Q: The target is a bacterial universal stress protein: MNGKLLPAALALVTDQFACERIIKASRLVADLNKTDELFVLNIAKPDASPNPKALEHLFGVAKEYNAQMALQFSNSVESAVIHFIREHHVICVVTGIPENMDSVLVHLWERLPNTMFYTVSPKGILREVMEPVDSFPRVKGFYLRQGIQAGEL
The starting antibody Fv, numbered sequentially along each chain, is: VH: QVQLVQSGGGVVQPRRSLRLSCAASGFTFSDYSMHWVRQAPGKGLEWVAVITGSGDYKYYADSVKGRFTVSRDNSKNTLYLQMNSLRAEDTSVYYCARASYYRDEDEFRWMYLDTWGQGTLVTVSS VL: QPVLTQPPSASGSPGQRVTISCSGSSSNSGINYVNWYQQLPGTAPKLLIYSNNKRPSGVPDRFSGSKSGTSASLAISGLQSEDEAVYYCAATGARRATRVVFGGGTKLTVL

The predicted pose of the binder on its target:
């Protein structure tokens, strides 16, 4: 199968052991959105020193959850994520919570209004990122009204 | 002593330009997103623009997109609004405001504007 | 674009309690967190309530906020003549965390 039109889900992770929560939650999001594939993407700047033990761990978690993990190096995390989303027909993205409003994640929410975004808190709460005067979550087949525990998978 | 002191307003003809300034003191300016909010005479508040603390990201109301540019100089603790192609409907008092965030139990951040400048009147008239 | 609806005016006598409402424009619109701003005549707006019901330092406890479903309320008890102002509700959401939507404002007259 060479088609790039099959819907996919994406987990965005850093090279930290704690990002396993994002991968686990992304399996739920991928299944509930009826996607064909789940990707796990780590993007580092070219001059970064990655944590190879953390990356090895996350590769193992990705395999356990039937996800394909990719590593990329880019000077522009924004551009790399957008290209990946378009290339793989990603319809939903799962991340951690941005540390502040200068985070690329906050900017991606603005740039990609038609992509569903979900966050996983440090305690494992999965929530959909919503508009300022919110409506209920928009995904067909979802019953996600509030946050749910990602570990409840 | 968080303060925002504004300057640069005035009367200007349509299709001309004007730059507003907002000088900040009493806080680490680069840590905060900054907003512009305007109020037409006798009318309510209308959000105009925001710039993030680093200056990396800027967002605009549809009514000003393509005509207004928000910027900041973090070395001078100053926020700017460059207003081009001015129209009569841009006549307003313009406020700068500092964003703060409430962090809920799930660590989502919810914005509020905790400090406002005194306002600067811009009149666009033939 | 979401719209926040407020009554254009409200009034009360000194010592009374007044409530000002704020609601979304459609039945599918939820208001997650609402802020309230007070604008005294001839002055800049001032933060009065954030996160539905929290008061910043220096705001008297006779100002209180609440939220129920699709609407929010500002209550002012023990009304005083200096409370005569325009009151704006405002909302933000996680997705558009960098933006603000204001209500139309409620002009409070103290009789």
């Amino acid at each position: 199968m060479n088609g790039k039109l099959l819907p996919a889900a994406l987990a965005l992770v850093t090279d930290q052991f704690a990002c396993e929560r994002i991968i686990k939650a992304s399996r739920l999001v991928a299944d509930l959105n009826k996607t064909d594939e789940l990707f796990v993407l780590n993007i580092a700047k070219p001059d970064a020193s990655p944590n190879p033990k953390a990356l090895e761990h996350l590769f193992g978690v990705a395999k356990e959850y039937n996800a394909q993990m990719a590593l990329q190096f880019s000077n522009s995390v924004e551009s790399a994520v957008i290209h990946f989303i378009r290339e793989h027909h990603v319809i939903c993205v799962v991340t951690g919570i941005p540390e502040n409003m200068d985070s690329v994640l906050v900017h991606l929410w603005e740039r990609l209004p038609n992509t569903m975004f979900y966050t996983v808190s440090p305690k494992g709460i999965l929530r959909e990122v919503m508009e300022p005067v919110d409506s209920f979550p928009r995904v067909k087949g979802f019953y996600l009204r509030q946050g749910i525990q990602a570990g409840e998978l | 002593q968080v303060q925002l002191v504004q300057s640069g307003g005035g009367v200007v003809q349509p299709r001309r330009s004007l730059r507003l300034s907002c000088a900040a003191s009493g806080f680490t300016f680069s840590d905060y997103s900054m907003h512009w909010v305007r109020q037409a005479p006798g009318k309510g508040l209308e959000w105009v623009a925001v710039i993030t603390g680093s200056g990396d990201y800027k967002y605009y109301a549809d009514s000003v997109k393509g005509r207004f540019t928000v910027s900041r100089d973090n070395s001078k603790n100053t926020l700017y609004l460059q207003m081009n192609s001015l129209r009569a409907e841009d006549t307003s008092v313009y406020y700068c405001a500092r964003a703060s965030y409430y962090r809920d139990e799930d660590e989502f951040r919810w914005m509020y504007l905790d400090t406002w400048g005194q306002g600067t009147l811009v009149t666009v008239s033939s | 674009q979401p719209v926040l609806t407020q009554p254009p005016s409200a009034s009360g006598s000194p010592g009374q309690r007044v409530t000002i409402s704020c609601s979304g424009s459609s039945s599918n619109s939820g208001i997650n967190y609402v802020n309230w701003y007070q604008q005294l005549p001839g002055t800049a707006p001032k933060l009065l309530i954030y996160s539905n019901n929290k008061r910043p330092s220096g705001v008297p406890d006779r100002f209180s906020g609440s939220k129920s479903g699709t609407s929010a309320s500002l209550a002012i008890s023990g009304l005083q003549s200096e409370d005569e102002a325009v009151y704006y509700c405002a909302a933000t959401g996680a997705r558009r965390a960098t933006r603000v939507v204001f209500g139309g404002g409620t002009k409070l007259t103290v009789l």

A: All structures and outcomes here are model predictions, and none comes from an experiment.

Q: What does light-chain N32K+G93F+R96I do?

A: Predicted binding is much weaker. In CDR-L1, N32 hydrogen-bonds to target D134; in CDR-L3, G93 grazes target P132 and R96 forms a salt bridge with target E131. The variant has no reliable pose, so lost polar contacts and added bulk are both possible causes.

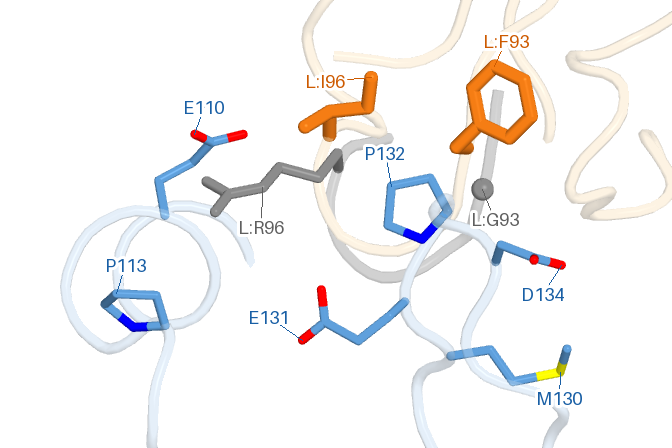
Light-chain R96I and G93F near target E131 and P132, with old side chains gray, new ones orange and target residues blue. The close-ups each come from a single predicted structure, whose polar contacts are dashed; the text goes by what most predictions agree on, which may be fewer bonds.

Q: And light-chain N32V+R96S+T98Y?

A: Predicted affinity is about unchanged. The pose shifts: V32 loses target D134, and S96 trades target E131 for a hydrogen bond to E110. Position 98 leaves target E110 to lie against M101 and V106, hydrogen-bonding to the M101 backbone. Gains may offset losses.

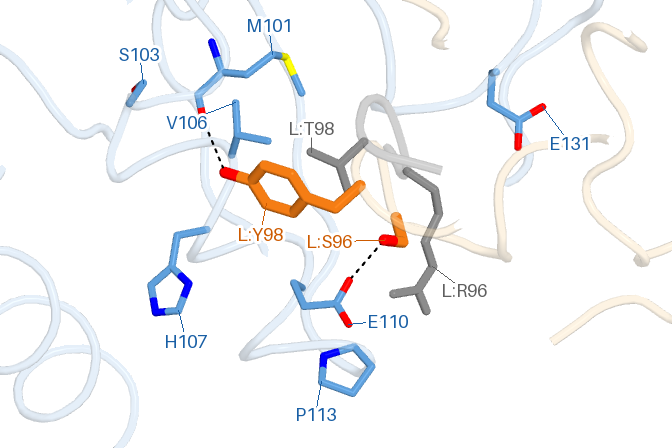
Light-chain T98Y and R96S with target M101, V106, E110 and E131.

Q: What about heavy-chain Y101I alone?

A: It scores far below the baseline. This CDR-H3 tyrosine rests on target M101, and with isoleucine no dependable pose emerges. Hydrophobicity alone apparently cannot replace the ring in this setting.

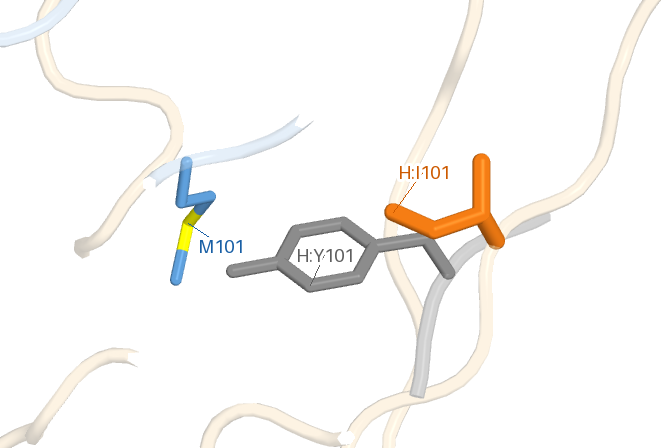
Heavy-chain Y101I beside target M101.

Q: How does heavy-chain S33Q+Y59R with light-chain N32S fare?

A: It underperforms badly in silico. Heavy-chain S33 only brushes target M101, but Y59 in CDR-H2 hydrogen-bonds to target H107 and leans on E110. Light-chain N32, the partner of target D134, changes too. Without a trustworthy pose, the effects cannot be separated.

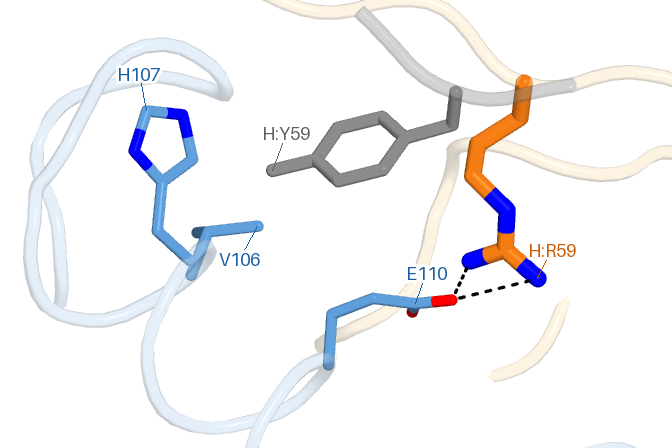
Heavy-chain Y59R with target V106, H107 and E110.

Q: And heavy-chain G55L+Y59I+Y101T?

A: Predicted affinity falls sharply, and the pose is unresolved. G55 sits just beside target D102, while the tyrosines contact target H107, E110 and M101. Removing both rings may be costly, as may enlarging a loop glycine.

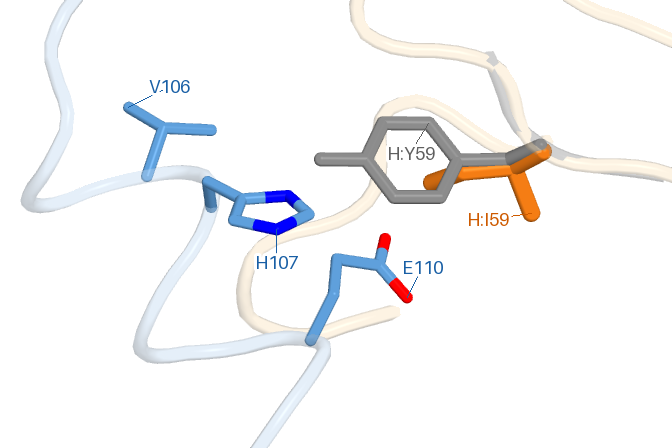
Heavy-chain Y59I, laid onto the earlier pose, with target V106, H107 and E110.

Q: What happens with light-chain T98L?

A: Predicted binding is stronger, and this becomes the baseline. Threonine's hydrogen bond to target E110 gives way to leucine nestling against M101 and V106, a nonpolar patch that plausibly suits it. Light-chain A94 also reaches target M130, and heavy-chain D56 moves away from the like-charged target D102.

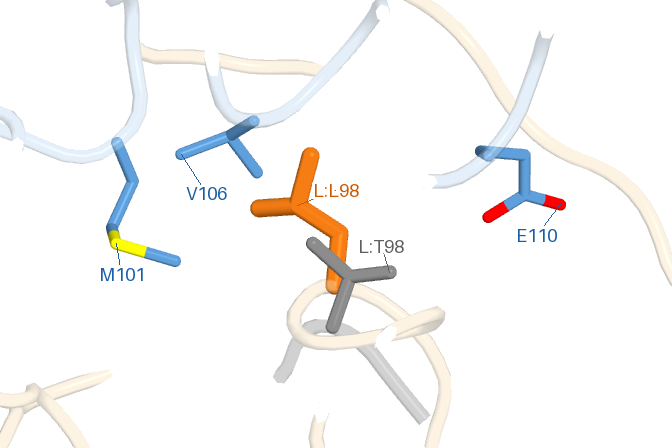
Light-chain T98L with target M101, V106 and E110.

Q: From there, what does heavy-chain E105D with light-chain N32E+R99S do?

A: It is expected to hurt greatly. Heavy-chain E105 hardly meets target K123, and light-chain N32 now rests on target P132. Light-chain R99 forms a salt bridge with target E110, which serine cannot keep. That is a plausible cause, but no credible pose confirms it.

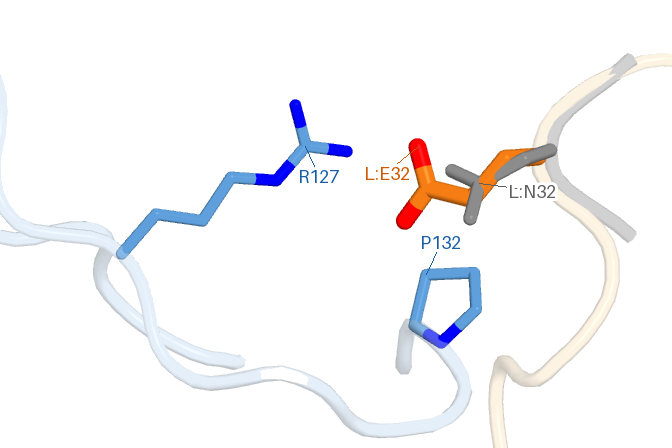
Light-chain N32E, laid onto the earlier pose, with target R127 and P132.

Q: How about heavy-chain G53S with light-chain N28A+R99Y?

A: The variant scores far below the baseline, with no settled pose. Heavy-chain G53 hydrogen-bonds through its backbone to target D102, and light-chain N28 skims target E131 to V133. The positive charge facing target E110 is again removed, though not in isolation.

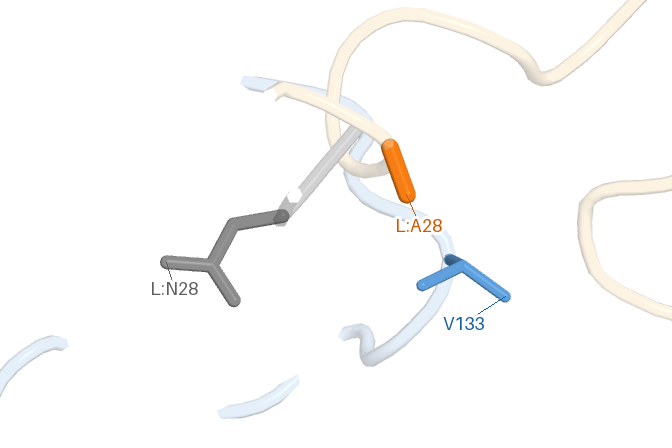
Light-chain N28A near target V133.

Q: And heavy-chain R109K with light-chain R95I+R99H?

A: Predicted affinity drops steeply. Heavy-chain R109 hydrogen-bonds to the target backbone at P98 and E99, light-chain R95 does so at W109, L112 and T115, and R99 pairs with target E110. The new pose is uncertain, but isoleucine's side chain cannot donate R95's hydrogen bonds, and histidine is mostly uncharged.

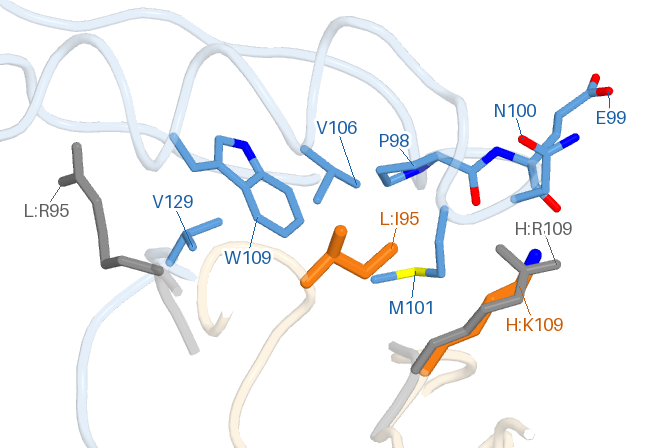
Light-chain R95I and heavy-chain R109K, laid onto the earlier pose, with target P98, E99, W109 and V129.

Q: What comes of heavy-chain M111I with light-chain N32A+A97P?

A: It outperforms the baseline in silico, and all three edits carry forward. Heavy-chain I111 reaches target M101, where methionine had no stable contact. Light-chain P97 fits against target M101, V106 and W109, where alanine only grazed the first two, while A32 lets go of target P132. The pose shifts, and heavy-chain Y101 leaves target M101. Fuller nonpolar packing may explain the gain, though no edit is isolated.

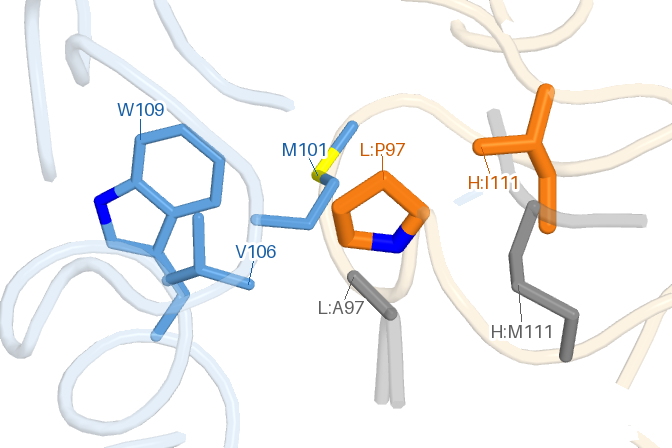
Light-chain A97P and heavy-chain M111I with target M101, V106 and W109.

Q: What about heavy-chain Y57P with light-chain S29G+L98F?

A: Predicted binding is far weaker, with no reliable pose. Heavy-chain Y57 covers target D102, V104 and H107, a span proline is unlikely to match. Light-chain S29 scarcely reaches target M130, and L98 sits on target M101. Any of the edits could contribute.

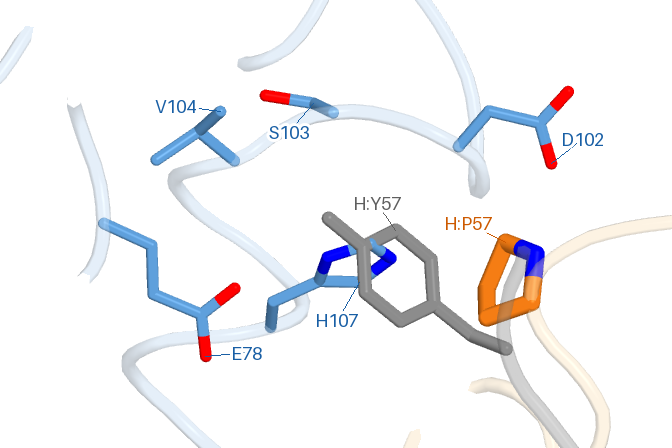
Heavy-chain Y57P with target D102, V104 and H107.

Q: And light-chain S29W alone?

A: It scores level with the baseline, which stays. Serine grazes target M130, and tryptophan merely grazes P132 and V133. This position seems too peripheral for bulk to matter.

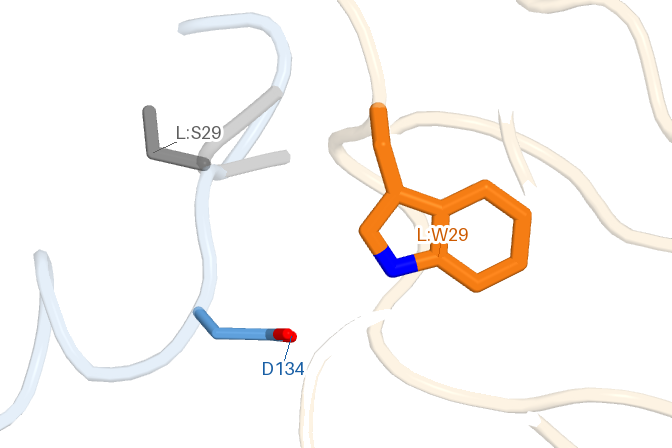
Light-chain S29W near target D134, with the old binder laid onto the new pose.

Q: How does heavy-chain G53L+D104S with light-chain S26I do?

A: It underperforms heavily in silico. Heavy-chain L53 meets target N100 but loses glycine's backbone bond to D102. The pose shifts, and the salt bridges from heavy-chain D104 and D106 to target R127 both disappear. Light-chain position 26 has no lasting contact either way, so the heavy-chain losses seem the likelier cause.

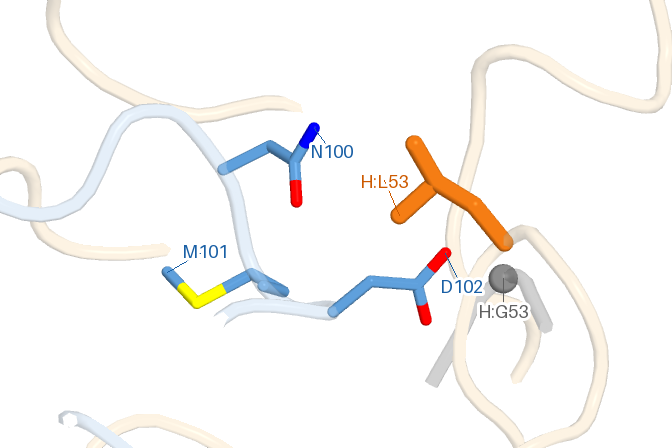
Heavy-chain G53L with target N100, M101 and D102.

Q: And heavy-chain G53R with light-chain I31P+L98K?

A: Predicted affinity falls. Heavy-chain R53 gains a salt bridge to target D102, but the pose shifts and heavy-chain T52 and S54 lose their hydrogen bonds to it. Light-chain P31 newly brushes target P132, and K98 still lies on target M101. One charge pair apparently does not replace the hydrogen-bond network, though lysine beside a nonpolar patch may also cost something.

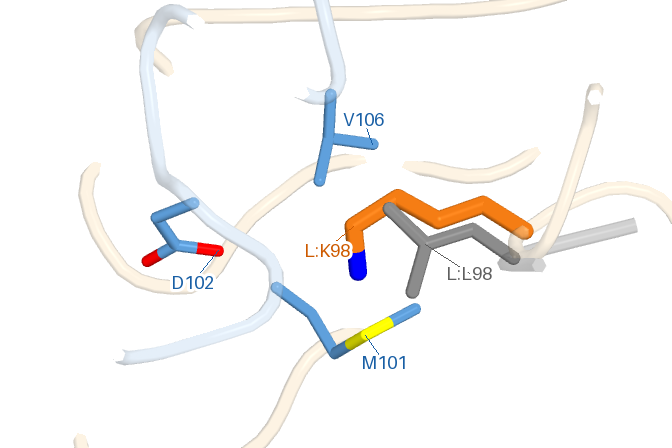
Light-chain L98K with target M101, D102 and V106.

Q: What does heavy-chain S54K+Y57R+R109E do?

A: It scores far below the baseline. K54 only grazes target D102, and the hydrogen bonds from heavy-chain positions 52 to 54 vanish. R57 gains a salt bridge to target E78 and keeps H107, but leaves D102 and V104. E109 keeps target N100 but loses the bond to the E99 backbone. Again, releasing target D102 is a likely cost.

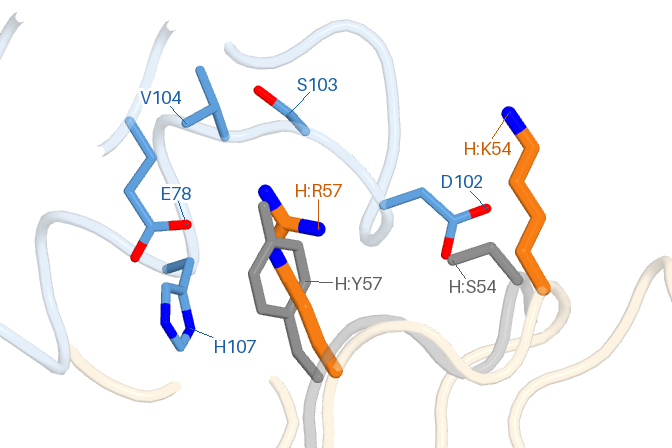
Heavy-chain Y57R and S54K with target E78, D102, V104 and H107.

Q: And heavy-chain Y101D+E107G+R109L?

A: These edits are expected to help, and they are kept. L109 trades arginine's bond to the target E99 backbone for packing across P98, N100 and M101. G107 leaves target P122 and skims I97, while D101 brushes target M101. Y101 had already lost its contact, which may be why it is now replaceable. As the pose shifts, heavy-chain R103 hydrogen-bonds to the target backbone at P98 and E99, and F108 reaches target V129. The credit belongs to the set.

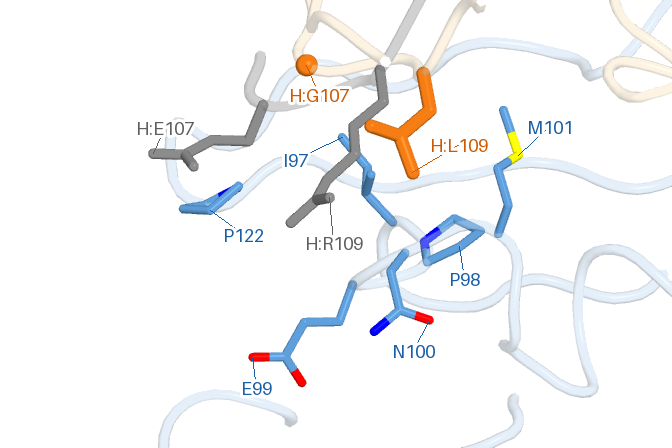
Heavy-chain R109L and E107G with target I97, P98, N100, M101 and P122.

Q: Which design is best overall?

A: The one with heavy-chain Y101D+E107G+R109L+M111I and light-chain N32A+A97P+T98L. Its predicted binding is far stronger than the start's, and its modelled interface is confident.
Its sequence is: VH: QVQLVQSGGGVVQPRRSLRLSCAASGFTFSDYSMHWVRQAPGKGLEWVAVITGSGDYKYYADSVKGRFTVSRDNSKNTLYLQMNSLRAEDTSVYYCARASDYRDEDGFLWIYLDTWGQGTLVTVSS VL: QPVLTQPPSASGSPGQRVTISCSGSSSNSGIAYVNWYQQLPGTAPKLLIYSNNKRPSGVPDRFSGSKSGTSASLAISGLQSEDEAVYYCAATGARRPLRVVFGGGTKLTVL

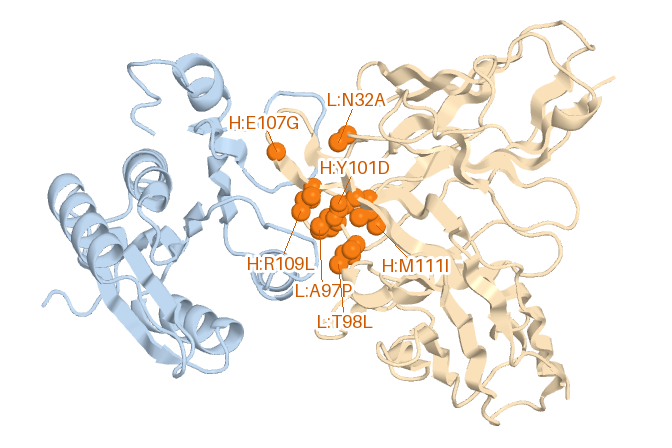
The final complex, with the target pale blue, the binder pale orange and side chains that differ from the start as orange spheres.

Q: What does this target want from a binder?

A: The predictions favor nonpolar side chains around target M101, V106 and W109, supplied by light-chain P97 and L98 and heavy-chain L109 and I111. Only T98L shows its benefit alone.

Around that patch, they favor small residues at heavy-chain 52 to 54 that hydrogen-bond to target D102, tyrosines at heavy-chain 57 and 59 against target H107, and aspartates at heavy-chain 104 and 106 facing target R127. Arginines suit light-chain 96 and 99, paired with target E110, and light-chain 95 and heavy-chain 103, which hold the target's backbone.

They argue against bulk at heavy-chain 53 or 54, removing light-chain R99, and trading a hydrogen-bond network for a lone salt bridge, though this evidence comes from combined edits. Enlarging peripheral light-chain 29 brings no predicted gain.